# Substitutions in a minibinder against Cas2

The target is the CRISPR-associated endonuclease Cas2 from Betaproteobacteria.

Target sequence: MTTTRPRLTRWHIAYDIADPRRLRRVERALAAVGERVHNSLFVCELSAAELSALQTRLDERIDAGADVLRYTPLCRRDEARLRHLGRSASPDRADAWIV

Starting minibinder: SSEELLASMTPEQRQMVADIQSLLPKFDKKIIVKFLRNNYSDEFKSEKQIKRLVKLLFKNKAKTAEEIYKLYLQVVNQ

Here is the predicted structure of the unmutated complex.
Amino acid sequence: MTTTRPRLTRWHIAYDIADPRRLRRVERALAAVGERVHNSLFVCELSAAELSALQTRLDERIDAGADVLRYTPLCRRDEARLRHLGRSASPDRADAWIV
Amino acid sequence: SSEELLASMTPEQRQMVADIQSLLPKFDKKIIVKFLRNNYSDEFKSEKQIKRLVKLLFKNKAKTAEEIYKLYLQVVNQ
């Protein structure tokens, strides 16, 4: 209790990546910070800073015209942090679930 | 001494140090440089200082808030 720890939020990160090479790169990046729980779905426990860094990493690895990423938070306690992200508490992209 | 050093941080510096601490085990230098540029540019005089800090953080395998803040002060004071 003597250390300040960042608050973590559990995120479901779903993806549909059209190219096999990009798919491997995306999955390796996700595996570094989370666990696969289903086909094309990872669970990651992330602070706001870690989420921002992960989004940057994944955006660099995908083709925005062909690939889909969806971030779904499991907690609504993130509004105070969203000024770092500049937007709403949850991803607003409603994507097809590829399960 | 560690307590005195950490007490000297501004609220924004305290948040920056906590953020760096959480990122170091999981993310590489390039991503952390981008993060600091995008979110904490006001705490540095230039991109060069950001890159220097991140280089030192990895070279020294910094982990604690005290270690991170000491390196930050080293960089921004010169």

All structures and binding outcomes here are computational predictions, and none has been measured.

## Step 1: N38R

N38R scores above the starting design and becomes the reference, the best design so far, on which the next step builds. The starting binder has no reliable placement on the target. The variant has one, with R38 in its third helix hydrogen bonding to target T56, a partner that the longer arginine may reach more easily.

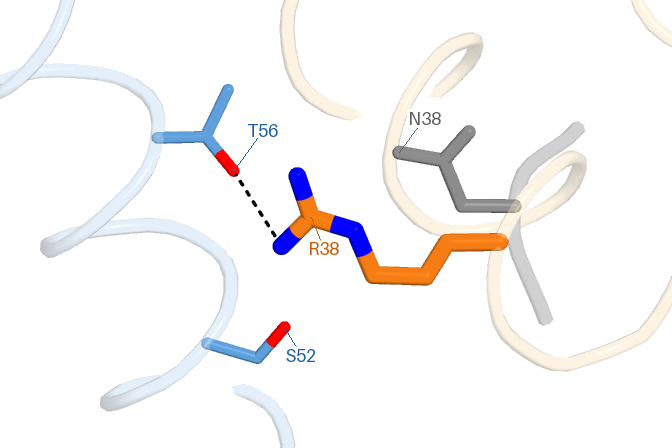
N38R near target S52 and T56, with the old side chain gray, the new one orange and target residues blue. The close-ups each come from a single predicted structure, whose polar contacts are dashed; the text follows the consensus of the predictions, so the two can differ.

## Step 2: D28E

D28E brings a large predicted gain and is carried forward. In the binder's loop between helices 2 and 3, D28 only grazes target R57, whereas E28 forms a salt bridge with it. The charge is unchanged, so the extra methylene probably brings the carboxylate within pairing distance.

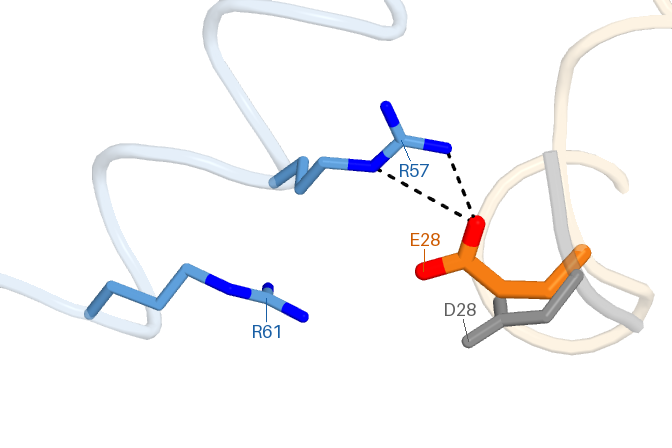
D28E with target R57 and R61.

## Step 3: F27D/R38H

F27D/R38H scores far below the reference and is discarded. The binder's loop residue F27 rests against target E50, A53, L54 and R57, while D27 finds no lasting partner. The binder also sits differently: H38 gives up the bond to target T56, lying against P73, L74 and C75 and hydrogen bonding to the L74 backbone. Either substitution could be responsible.

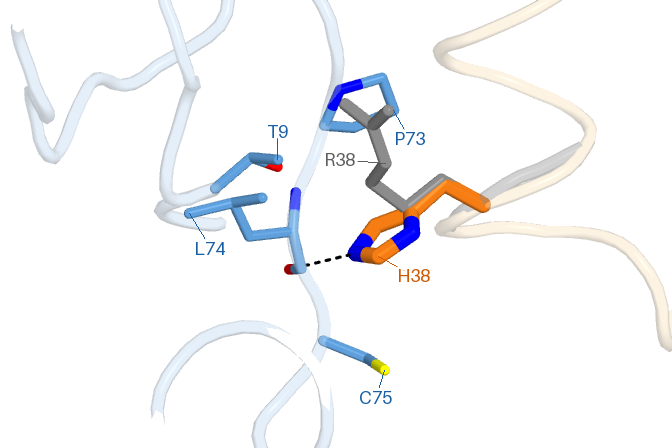
R38H with target T9, P73, L74 and C75, the old binder laid onto the new pose.

## Step 4: L23P/F35L

L23P/F35L is predicted to impair binding severely, so the reference stands. Binder L23 ordinarily meets target A49 and E50, and binder F35 covers target A49 and S52, but the variant cannot be placed with confidence. Proline may disrupt helix 2, and leucine may cover less surface than the ring. Their effects cannot be separated here.

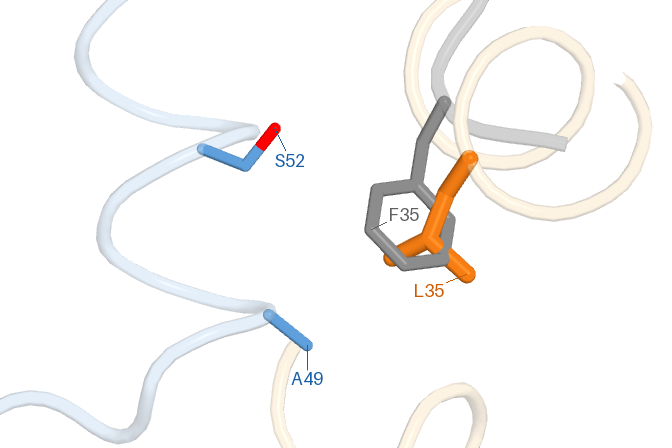
F35L with target A49 and S52.

## Step 5: K26L

K26L gives a large predicted loss and is dropped. Binder K26 lies along target E50 and forms a salt bridge with it, while its backbone hydrogen bonds to target R57. With leucine, no dependable pose emerges, suggesting that this loop position needs a positive charge.

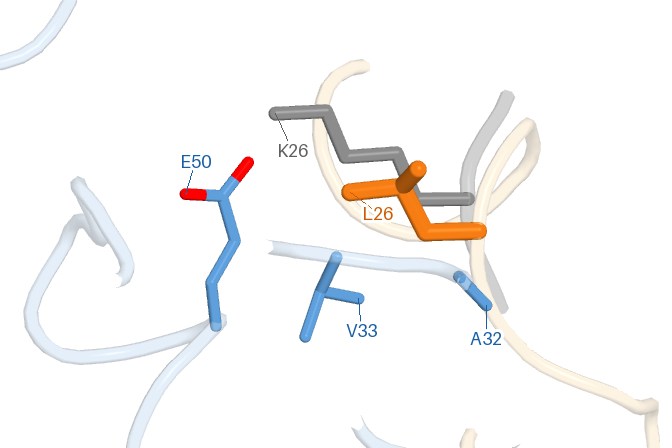
K26L with target A32, V33 and E50.

## Step 6: F27W

F27W is expected to hurt considerably and is not kept. Phenylalanine fits against target E50, A53, L54 and R57, whereas tryptophan leaves the binder's position uncertain. Both are aromatic, so the larger ring may simply be the wrong shape for this patch.

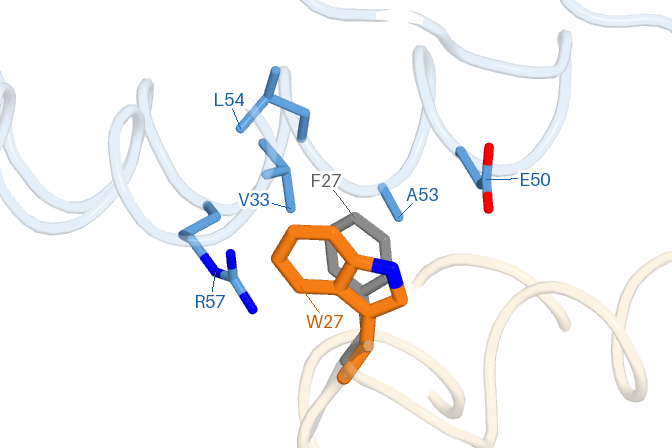
F27W laid onto the earlier pose, with target V33, E50, A53, L54 and R57.

## Step 7: S22A

S22A scores about level with the reference, which keeps its serine. In binder helix 2, S22 hydrogen bonds to target E50, while alanine only brushes S47 and E50. That bond appears dispensable, perhaps because binder K26 already pairs with the same glutamate.

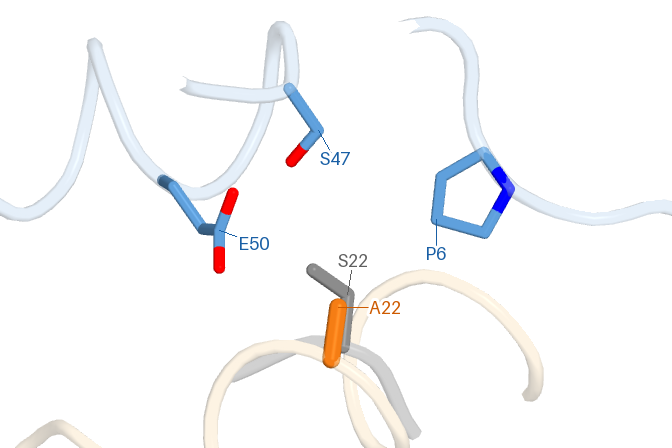
S22A with target P6, S47 and E50.

## Step 8: A18R/F27L

With A18R/F27L, the design scores far below the reference, and neither substitution is retained. Binder A18 has only a glancing contact with target T4, whereas F27 sits against the target helix around A53 and L54. The variant has no convincing placement. Losing the ring is a plausible cause, though the bulky R18 may contribute.

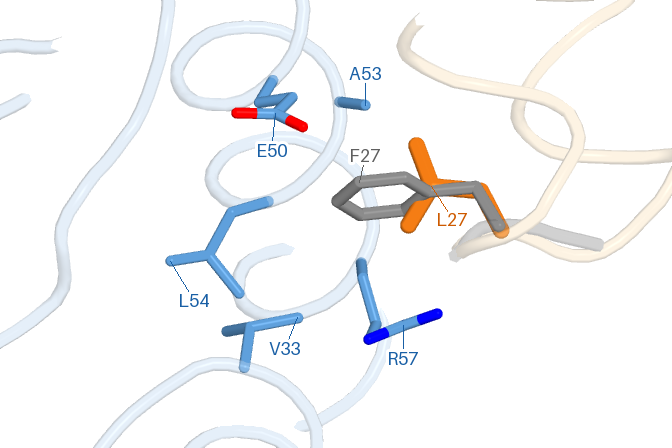
F27L laid onto the earlier pose, with target V33, E50, A53, L54 and R57.

## Step 9: E28F/F35Y

E28F/F35Y produces a large predicted loss and is set aside. It removes the charge that pairs with target R57 and adds a hydroxyl to the ring facing target A49 and S52. The modelled complex is too uncertain to show which matters more.

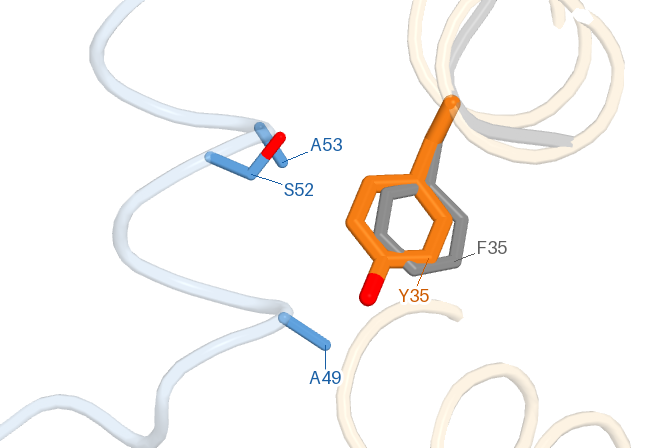
F35Y laid onto the earlier pose, with target A49, S52 and A53.

## Step 10: I31T

I31T is predicted to impair binding greatly, leaving the reference unchanged. From binder helix 3, I31 nestles against target A53, T56 and R57. Threonine yields no trustworthy pose, possibly because it gives up nonpolar surface and is too short to offer a useful polar contact in return.

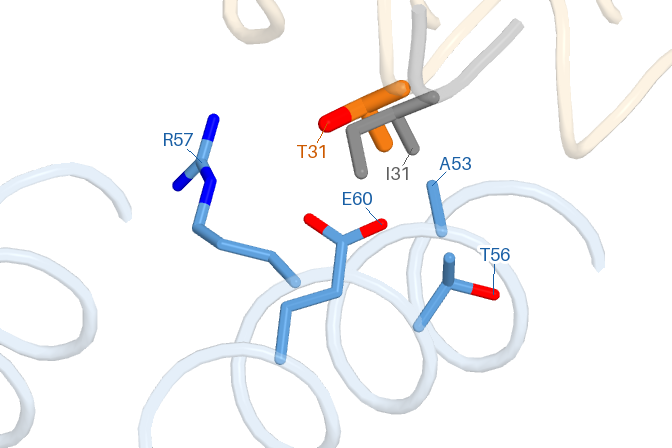
I31T with target A53, T56, R57 and E60.

## Step 11: E28Q

E28Q scores far below the reference and is dropped. Glutamine has the reach of glutamate but cannot form its salt bridge with target R57, and the binder loses its well-defined placement. Together with D28E, this suggests that both length and charge matter here in the current reference.

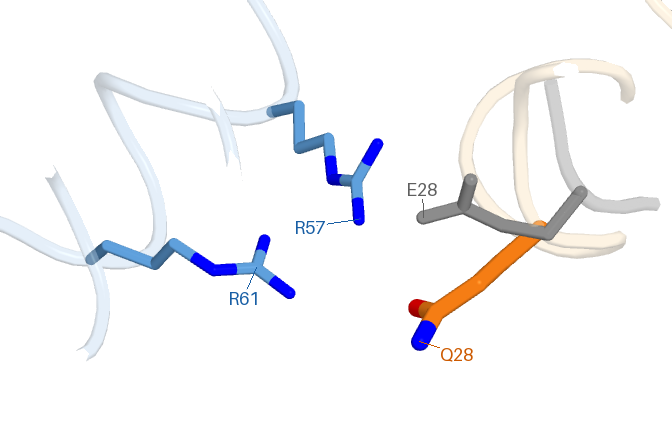
E28Q with target R57 and R61.

## Step 12: K26R/I31E

K26R/I31E is predicted to improve binding and becomes the reference. Like lysine, binder R26 forms a salt bridge with target E50 and bonds through its backbone to R57. It also lies against target V33 and hydrogen bonds to the backbones of V33 and E45, as arginine's several donors allow. Binder E31 trades isoleucine's packing for a salt bridge with target R57.

The pose shifts. Binder S22 gains contact with target P6 and loses its bond to E50, and the salt bridges from binder E28 to target R57 and binder K30 to target E60 disappear. E31 may take over the role of E28, but the predicted gain cannot be assigned to either substitution alone.

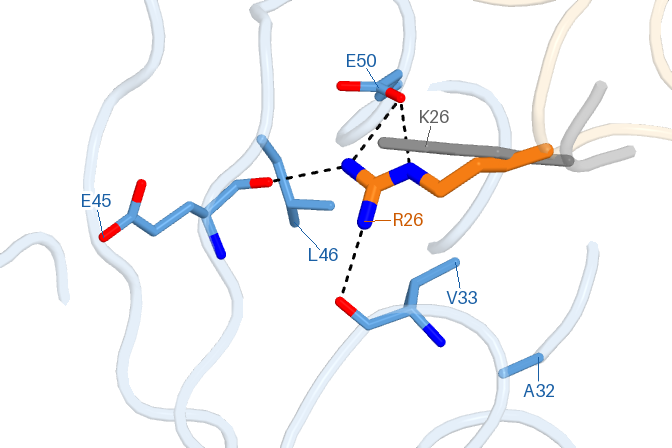
K26R with target A32, V33, E45, L46 and E50.

## Step 13: R26Q

R26Q is expected to hurt badly, so arginine stays. The variant has no reliable pose. Being shorter and neutral, glutamine probably cannot reproduce the combination of a salt bridge to target E50 and bonds to the V33 and E45 backbones.

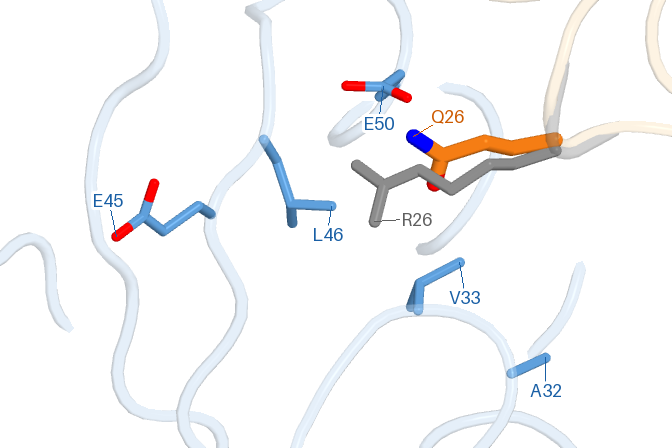
R26Q laid onto the earlier pose, with target A32, V33, E45, L46 and E50.

## Step 14: A18S

A18S leaves predicted binding essentially unchanged and is not adopted. In this reference, binder A18 has no persistent target contact, and serine only skims target T4 and P6. This part of helix 2 seems too peripheral for a small change to matter.

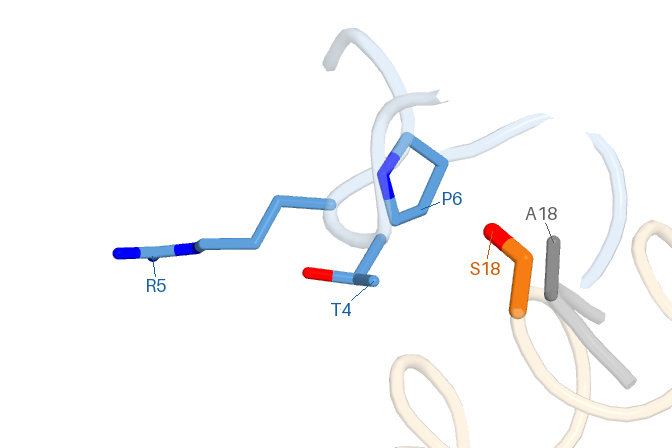
A18S with target T4, R5 and P6.

## Step 15: E66K

E66K scores on a par with the reference, which remains in place. In binder helix 5, E66 makes only faint contact with target M1, and lysine has no stable target partner. The charge reversal is probably tolerated because the position contributes so little to the interface.

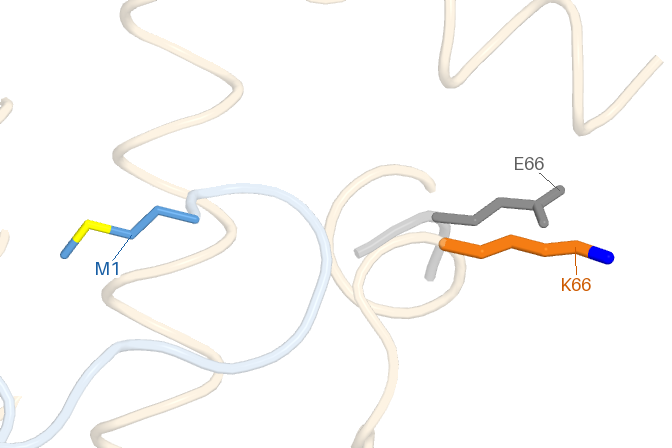
E66K with target M1.

## Step 16: E31Q

E31Q brings a large predicted loss and is discarded. Binder Q31 still leans on target R57 and hydrogen bonds to E60, but the salt bridge is gone. Target R57 also loses its bond to the binder's R26 backbone and its contact with F27, although R26 gains packing against target E50. The charge of E31 may therefore hold R57 where the binder's loop can engage it.

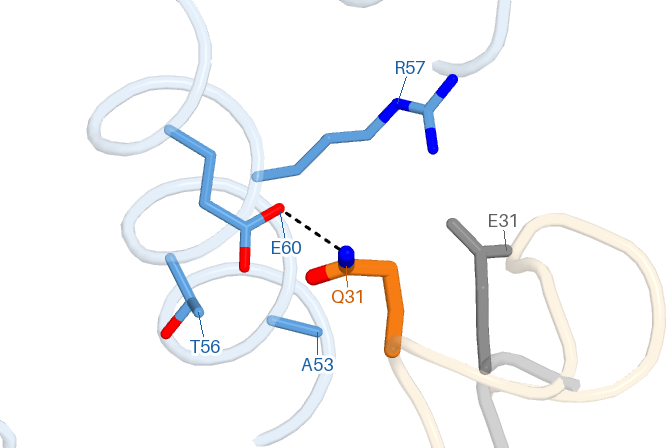
E31Q with target A53, T56, R57 and E60.

## Step 17: F27Q/R38G

F27Q/R38G scores far below the reference and is not kept. It removes both the ring that contacts target V33, E50, A53, L54 and R57 and the side chain that bonds to target T56, and no credible pose remains. Glycine may also loosen helix 3, but the individual effects are unresolved.

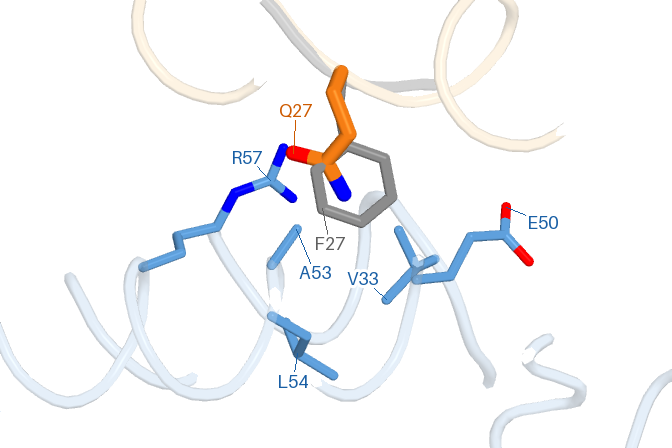
F27Q laid onto the earlier pose, with target V33, E50, A53, L54 and R57.

## The final design and what this target favors

The best design comes from step 12 and carries K26R/D28E/I31E/N38R. It scores far above the start and has a confidently predicted interface.

Final sequence: SSEELLASMTPEQRQMVADIQSLLPRFEKKEIVKFLRRNYSDEFKSEKQIKRLVKLLFKNKAKTAEEIYKLYLQVVNQ

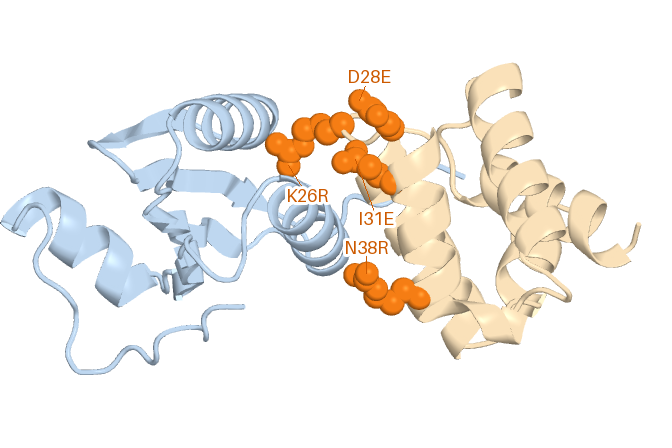
The final complex, with the target pale blue, the binder pale orange and side chains that differ from the start as orange spheres.

The predictions favor an interface centered on binder positions 26, 27 and 31. Position 26 prefers a long, positive side chain for target E50, with arginine also reaching the nearby backbone. Position 27 favors phenylalanine against target V33, A53 and L54. Alongside R26, position 31 favors glutamate to pair with target R57, a role that E28 fills in the earlier pose.

Around this center, the predictions favor binder R38 for its bond to target T56. Binder L23 and F35 cover target A49, although they are changed only in double substitutions, and binder K34 pairs with target E60 but is untested. S22A, A18S and E66K make little difference.

The changes to avoid, according to the predictions, are neutralizing the partners of target E50 and R57, enlarging or removing the F27 ring, and placing a small polar residue such as threonine at position 31.